Scientist: The target is a DUF2835 domain-containing protein from Gammaproteobacteria: MNEYILPIHLTALETEQLFYGSGLHHIVVTAENGLRVQLALRHLVPFITRDGISGRFRLRTNAQHAFISLEKL

The starting binder is a nanobody, numbered sequentially along its chain: QVQLQESGGGLVQAGGSLRLSCAASRSPDRLIMMNWYRQPPGMQRELVATIIGNGGTEYADSVKGRFTISRDRARNTVYLQMNSLKPEDTGVYYCNAYYLSSEETGVLEYWGQGTQVTVSS

The predicted pose of the binder on its target:
């Protein structure tokens, strides 16, 4: 099991454009350890608010780098 | 409060097709994402297909090229077109939706009741 800490800060406008305008399926986030991590947009949906998405998130993946969980810290 | 109702399940021979529907009640809240999950007999529920508000779609590898998720905004309905069905596609299919609440700061999650799909060999 792999673990990454992802700082994510999207404004309300950026979030609107991403989820309602862009056509993208994923984003790339730089983890706190410097690694660039691809995250499917569907995993961020539970954390959307009227103010966007903001926080530090713990991502867990299996040994093949498949998604297990995303938790807001 | 949103209610989701699946329909379109049934018994079909291998190689056949079915179209599942997930009808949502009207809501002032805004749909962010709709998922189709399935639960094969004796197994855990697994994600099959996703559609996001921007129109983006994703599919489980096991169904790519055979299943298509689509949305009819006018009817508040999301479809799953299932072609070239195999016995391993058998299970209860659930729709799952996330809405951005007009009244609260977060999202609201809803599940349908499920519809049985049985693919005979």

Colleague: Every structure and binding effect discussed here is computed, not measured.

Scientist: The first step swaps the binder's threonine 57 to tyrosine, in CDR2. Does that variant lose affinity?

Colleague: No, predicted affinity is preserved. Either residue hydrogen-bonds to target His25 through its own backbone, which probably makes the side chain less important. The starting design remains the running best.

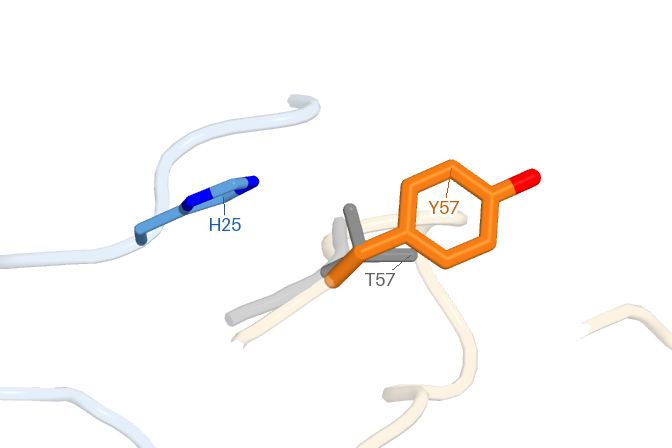
Threonine 57 to tyrosine, with the old side chain gray, the new one orange and target His25 blue. In every panel, a dashed line is a polar contact in that particular model; the text goes by what most predictions agree on, which may be fewer bonds.

Scientist: If we swap arginine 30 to lysine in CDR1, does binding suffer?

Colleague: No, it is predicted to hold steady. Both long, positive side chains form a salt bridge with target Glu16 and rest against Tyr20. Binder Thr105 also picks up contact with target Thr49, but the swap is not kept.

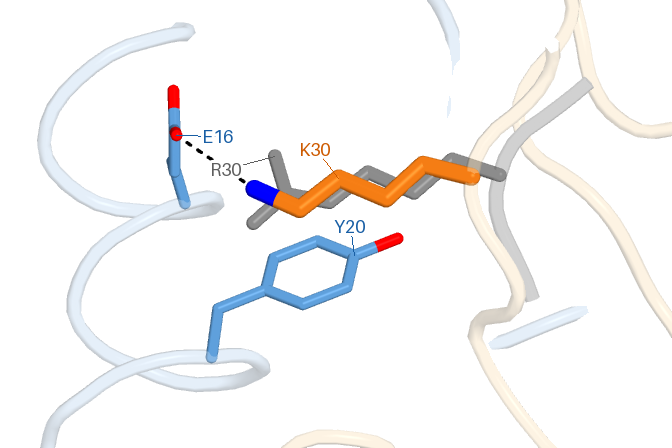
Arginine 30 to lysine, beside target Glu16 and Tyr20.

Scientist: Take leucine 31 to isoleucine, glycine 56 to arginine and tyrosine 98 to phenylalanine, one in each CDR. Is affinity gained or lost?

Colleague: Predicted affinity is lost, so none is kept. Beforehand, binder Tyr98 lies against target Val45 and Pro46, while Leu31 and Gly56 only graze target Tyr20 and His25, respectively. The variant cannot be placed reliably, so contacts do not identify the cause.

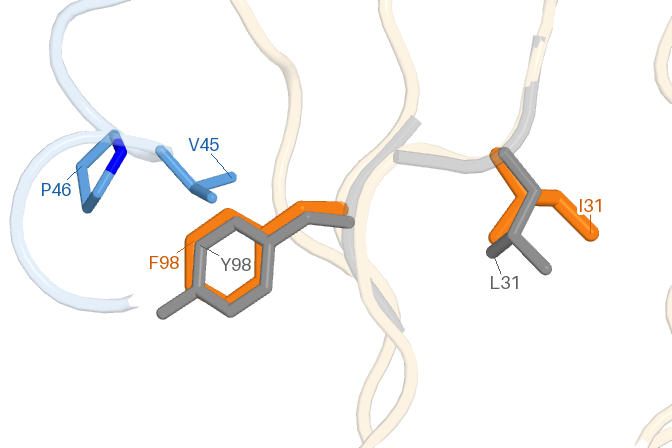
Tyrosine 98 to phenylalanine and leucine 31 to isoleucine, with target Val45 and Pro46.

Scientist: Which way does binding move with isoleucine 32 to tyrosine and methionine 33 to arginine in CDR1, plus glycine 53 to alanine in CDR2?

Colleague: Sharply downward in the prediction, with no dependable bound structure. In the running best, Ile32 meets target Val45 and Ile48, Met33 meets target Arg42 and Val45, and Gly53 skims target Phe19 and Tyr20. Crowding or repulsion from Arg42 is plausible, but no single swap can be blamed.

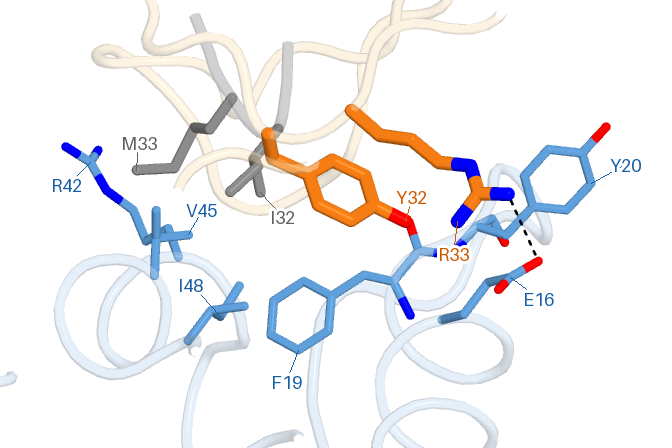
Isoleucine 32 to tyrosine and methionine 33 to arginine, with target residues including Arg42, Val45 and Ile48.

Scientist: Would threonine 105 to asparagine, in CDR3, bind better or worse than the running best?

Colleague: Better, as modelled, and it becomes the running best. Threonine makes a backbone-to-backbone hydrogen bond with target Arg50. Asparagine also bonds to that backbone and settles against target Thr49, which may improve the fit along this loop.

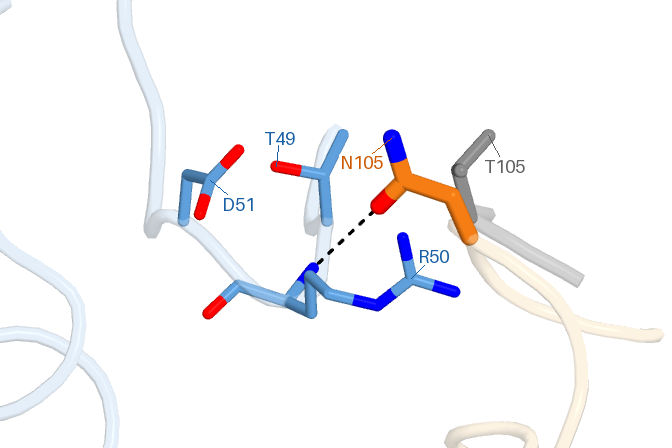
Threonine 105 to asparagine, beside target Thr49, Arg50 and Asp51.

Scientist: Next door, does glutamate 104 to tyrosine cost affinity?

Colleague: No, computed affinity is about the same. Both residues merely brush target Arg50, and binder Asn105 loses its contact with target Thr49 at no evident cost. Glutamate stays.

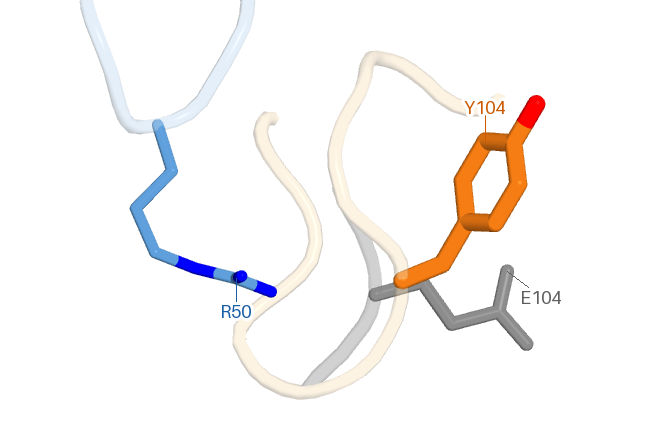
Glutamate 104 to tyrosine, near target Arg50.

Scientist: Would binding suffer with methionine 33 to aspartate?

Colleague: Yes, it is expected to suffer. Aspartate still touches target Val45, but gives up methionine's packing against Arg42 and forms no salt bridge with it. A long nonpolar chain seems to suit this spot better than a short one of complementary charge.

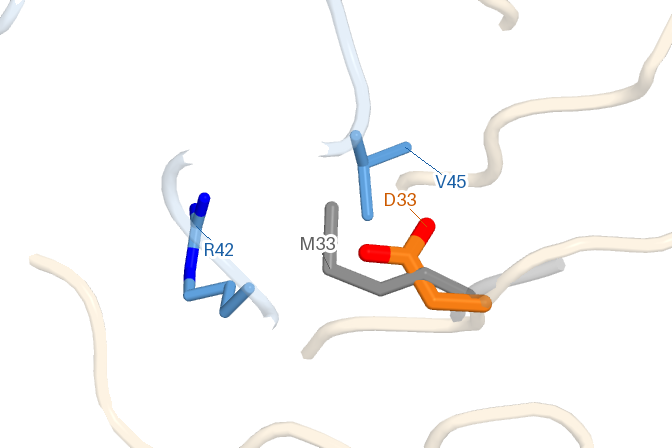
Methionine 33 to aspartate, with target Arg42 and Val45.

Scientist: Tell me whether asparagine 35 to tyrosine, at the end of CDR1, gains or loses affinity.

Colleague: It loses a great deal of predicted affinity. Asparagine only just reaches target Arg42, and the variant has no trustworthy placement. There may be no room for a ring here.

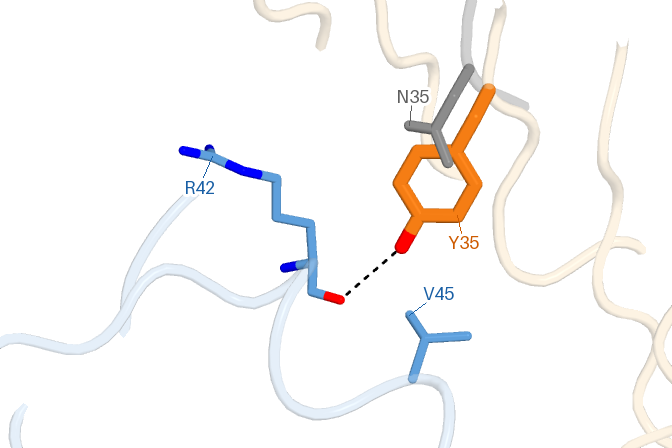
Asparagine 35 to tyrosine, with target Arg42 and Val45.

Scientist: Where does binding go with leucine 100 to arginine, in CDR3?

Colleague: Nowhere; the prediction stays flat, and leucine remains. Leucine grazes target Tyr20 and Ile48, whereas arginine forms a salt bridge with Glu16, leans on Ile48 and hydrogen-bonds to the Thr49 backbone. Binder Ile32 meanwhile trades target Val45 for Phe19 and Tyr20. The contacts do not explain why this brings no benefit.

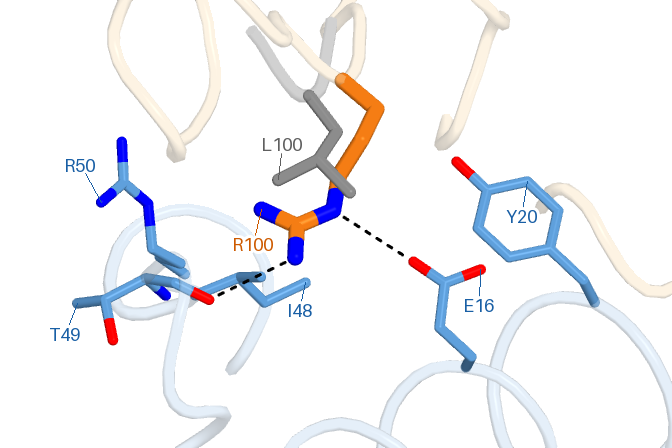
Leucine 100 to arginine, with target Glu16, Tyr20, Ile48, Thr49 and Arg50.

Scientist: Does methionine 33 to proline bind better or worse?

Colleague: Far worse, by prediction, and no reliable complex emerges. Proline probably cannot span target Arg42 and Val45 as methionine does, and it may also distort the binder's backbone.

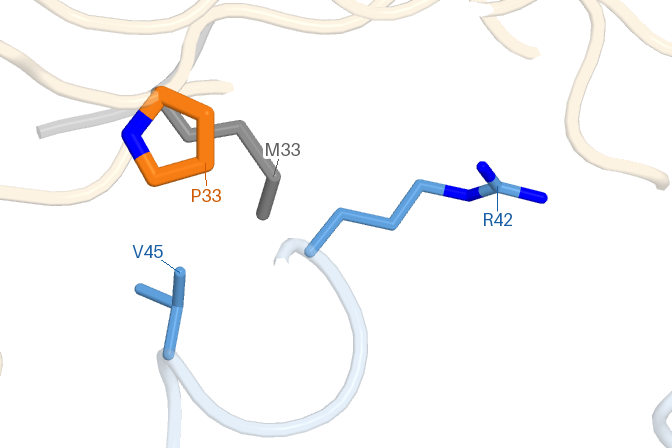
Methionine 33 to proline, with target Arg42 and Val45.

Scientist: This step combines glycine 53 to alanine and glutamate 58 to aspartate in CDR2 with valine 107 to proline in CDR3. Does it lose affinity?

Colleague: No, it gains predicted affinity, and all three swaps enter the running best. Ala53 rests on target Tyr20, which glycine only skims. Glu58 hardly reaches target His25, Ala40 and Arg42, but the shorter Asp58 sits against His25 and forms a salt bridge with Arg42. Pro107 keeps valine's contact with target Pro46 and drops Ile48.

Binder Ile32 and Ile52 also reach target Phe19, and binder Asn54 hydrogen-bonds to target Ser22. The salt bridge and added methyl group may both help, but their effects cannot be separated from the proline's.

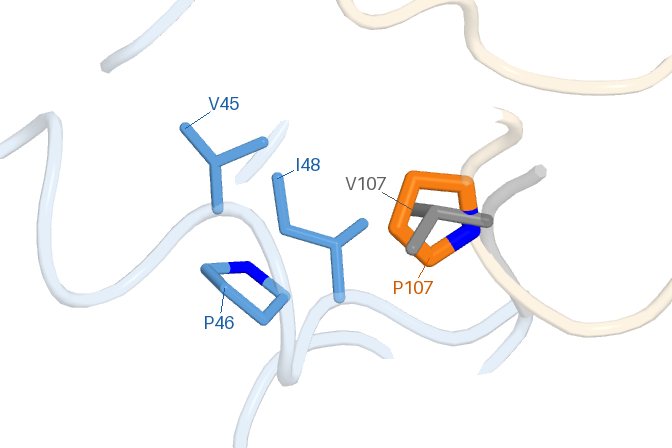
Valine 107 to proline, with target Val45, Pro46 and Ile48.

Scientist: If we swap asparagine 54 to histidine in CDR2, does binding suffer?

Colleague: No, modelled binding holds steady. Histidine retains the hydrogen bonds to the target backbone at Phe19 and Leu24, but loses those to Leu18 and Ser22, suggesting these are dispensable or offset. Binder Tyr98 gains target Pro46, while binder Leu47 and Ile52 lose target Arg42 and Phe19, respectively. Asparagine stays.

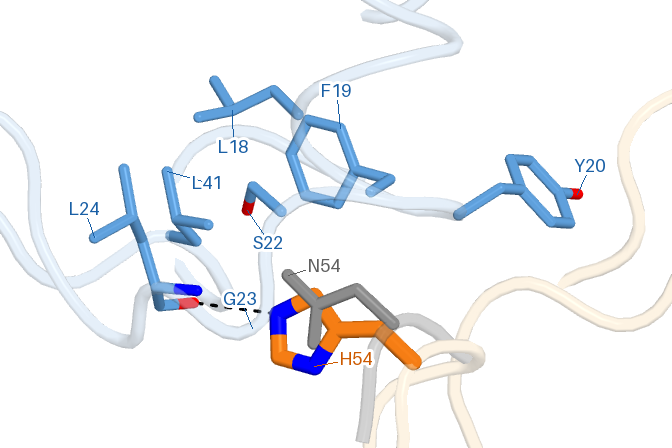
Asparagine 54 to histidine, with target residues including Leu18, Phe19, Ser22 and Leu24.

Scientist: Is serine 102 to histidine, in CDR3, a gain or a loss?

Colleague: Neither is predicted, so serine stays. It only brushes target Arg50, and histidine finds no consistent partner. Binder Ile52 slips off target Phe19, and binder Asn105 off target Thr49, without apparent penalty.

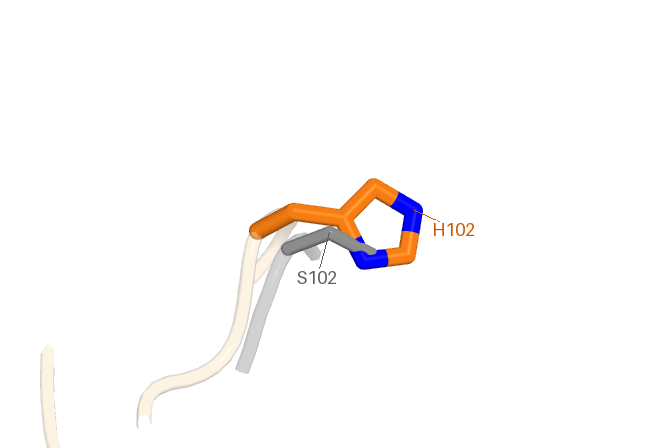
Serine 102 to histidine, with no target residue near enough to draw.

Scientist: Which direction does binding take with isoleucine 32 to valine?

Colleague: Upward in the prediction, making this the running best. The smaller side chain keeps target Phe19 and Val45 and exchanges Ile48 for Tyr20. Binder Leu100 now covers Ile48, and binder Ile52 and Asp58 press against target Arg42. Binder Leu47, Ile52 and Asn54 lose target Arg42, Phe19 and Tyr20, respectively. Removing a carbon may let the surrounding loops seat better.

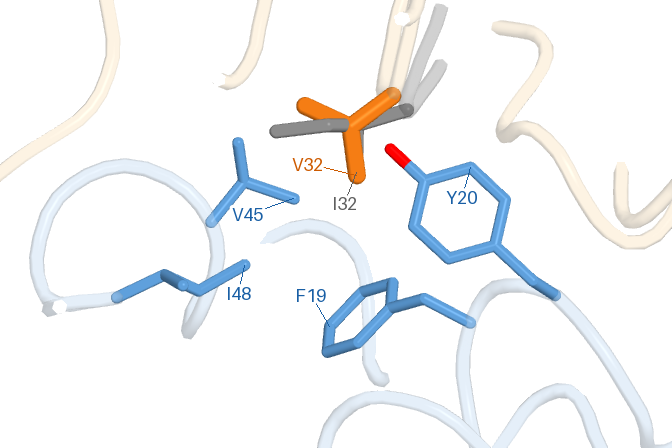
Isoleucine 32 to valine, with target Phe19, Tyr20, Val45 and Ile48.

Scientist: Does glutamate 103 to threonine, in CDR3, lose affinity?

Colleague: No, expected affinity is preserved, probably because either residue uses its backbone to hydrogen-bond to target Arg50. Binder Glu104 adds a similar bond and binder Tyr98 reaches target Pro46, yet the running best is unchanged.

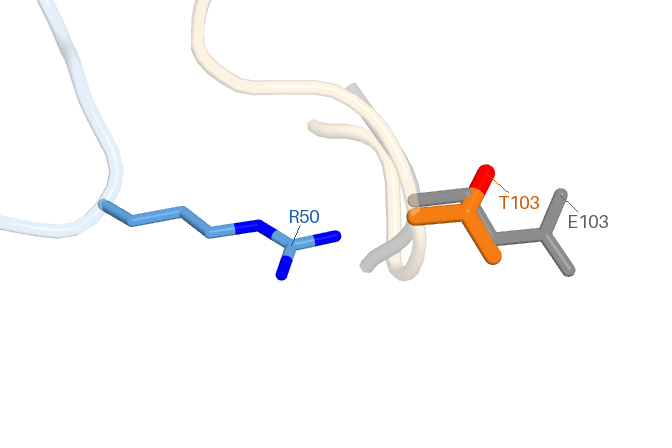
Glutamate 103 to threonine, beside target Arg50.

Scientist: Would binding suffer with methionine 33 to alanine, serine 102 to proline and glutamate 104 to tyrosine together?

Colleague: Yes, predicted binding suffers. Ala33 touches target Val45 but no longer Arg42. Binder position 102 keeps the backbone bond that serine now makes to target Arg50, and position 104 stays marginal. Losing methionine is the likeliest cause, though this step does not isolate it.

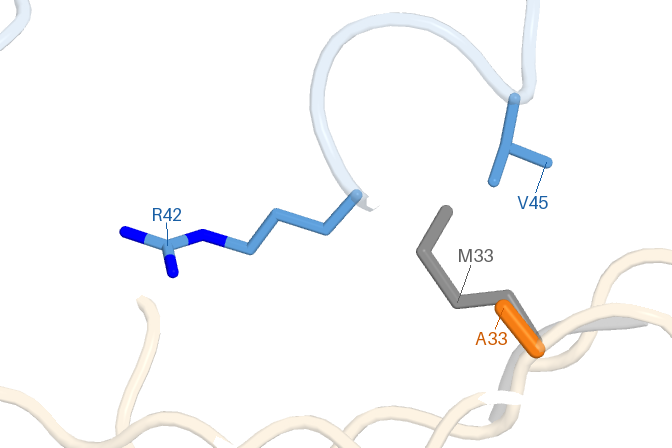
Methionine 33 to alanine, with target Arg42 and Val45.

Scientist: And valine 32 to isoleucine, methionine 33 to serine and asparagine 105 to aspartate: is affinity gained or lost?

Colleague: Computed affinity is lost. Ile32 regains target Ile48 but leaves Phe19 and Tyr20, Ser33 loses target Arg42, and binder Leu100 comes off target Tyr20 and Ile48. Asp105 replaces the bond to target Arg50's backbone with a salt bridge, but sits near the target's negative Asp51. Any of these could contribute.

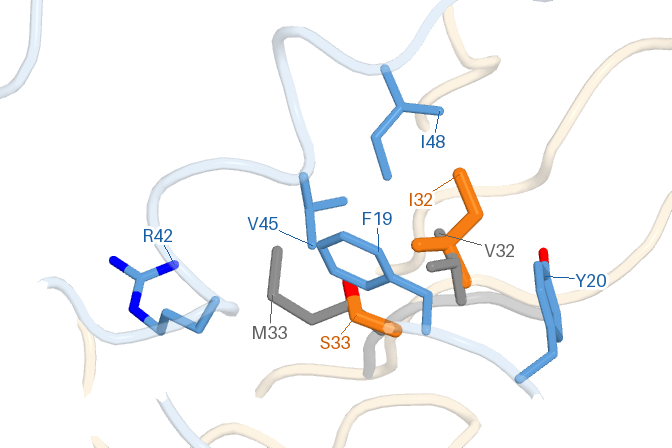
Valine 32 to isoleucine and methionine 33 to serine, with target Phe19, Tyr20, Arg42, Val45 and Ile48.

Scientist: Which way does binding move with methionine 33 to tryptophan?

Colleague: Steeply downward, as predicted, with no credible bound arrangement. The rigid rings probably cannot fit where flexible methionine lies across target Arg42 and Val45, so being hydrophobic seems insufficient.

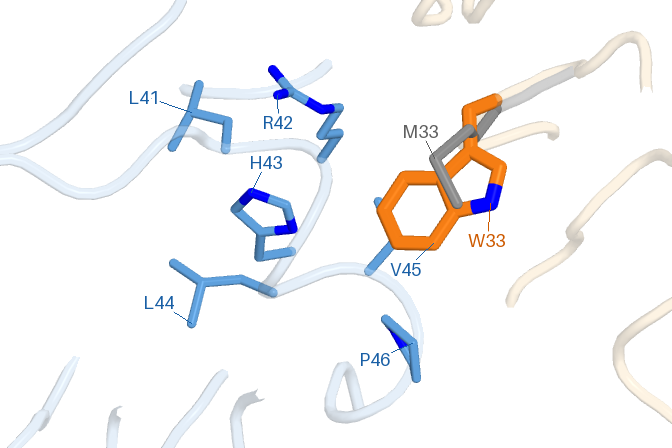
Methionine 33 to tryptophan, laid onto the earlier design's pose beside target Leu41 through Pro46.

Scientist: With glycine 56 to proline, aspartate 58 to glutamate and tyrosine 98 to valine, is binding better or worse?

Colleague: It is predicted to be far worse. Pro56 presses on target Gly23, Leu24 and His25 but loses glycine's backbone hydrogen bond to His25, perhaps because proline lacks an amide hydrogen. Glu58 touches target Arg42 without the salt bridge, while Val98 keeps target Val45. Binder Ile52 loses target Leu41, and binder Asn54 its bond to target Leu24. New contacts from binder Thr50 and Asn105 evidently do not compensate, and no swap can be singled out.

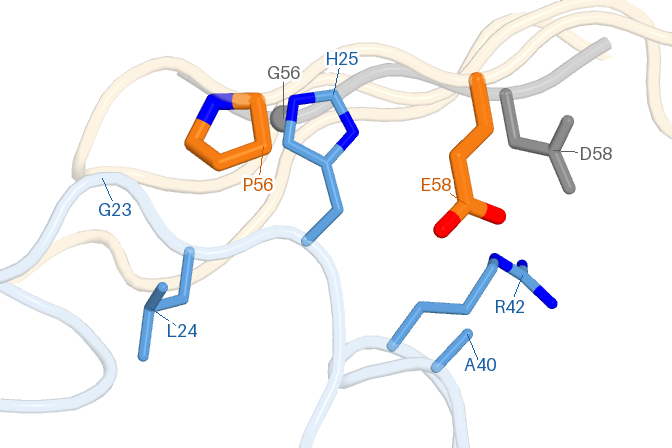
Glycine 56 to proline and aspartate 58 to glutamate, with target Gly23, Leu24, His25, Ala40 and Arg42.

Scientist: Which design is best overall?

Colleague: The one carrying isoleucine 32 to valine, glycine 53 to alanine, glutamate 58 to aspartate, threonine 105 to asparagine and valine 107 to proline. It is predicted to bind far better than the start, with a confidently modelled interface.

Its sequence is: QVQLQESGGGLVQAGGSLRLSCAASRSPDRLVMMNWYRQPPGMQRELVATIIANGGTDYADSVKGRFTISRDRARNTVYLQMNSLKPEDTGVYYCNAYYLSSEENGPLEYWGQGTQVTVSS

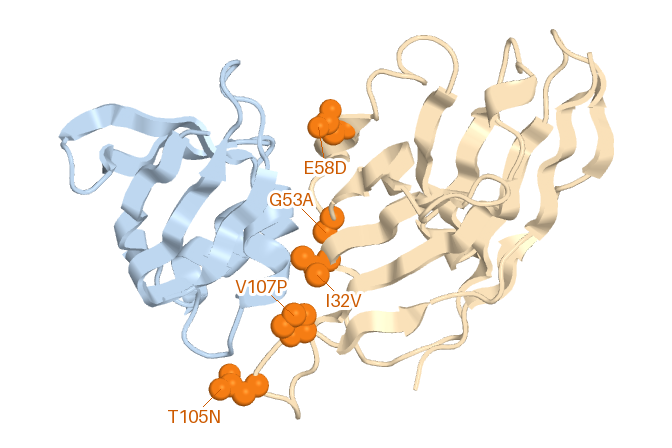
The final complex, with the target pale blue, the binder pale orange and side chains that differ from the start as orange spheres.

Scientist: What does this target want from a binder?

Colleague: The predictions favor closely fitted nonpolar side chains against its helices. Binder Val32 meets target Phe19, Tyr20 and Val45, and binder Met33 spans target Arg42 and Val45. Around them, binder Ile52, Ala53, Tyr98, Leu100 and Pro107 cover target Leu41, Tyr20, Val45, Ile48 and Pro46, respectively.

The favored design also pairs charges, with binder Asp58 facing target Arg42 and a positive residue at binder position 30, where arginine and lysine fare alike, facing target Glu16. The target's loops are held mostly by hydrogen bonds involving backbone: binder Asn54 and Gly56 engage target Leu24 and His25, and binder Ser102, Glu103 and Asn105 engage target Arg50. Single swaps at binder positions 57 and 102 to 104 change little.

Above all, the predictions argue against replacing binder Met33, since every variant lacking it fares worse. They also disfavor a bulky ring at binder position 35 and, less certainly because the swaps come together, proline at 56 with glutamate at 58 and valine at 98.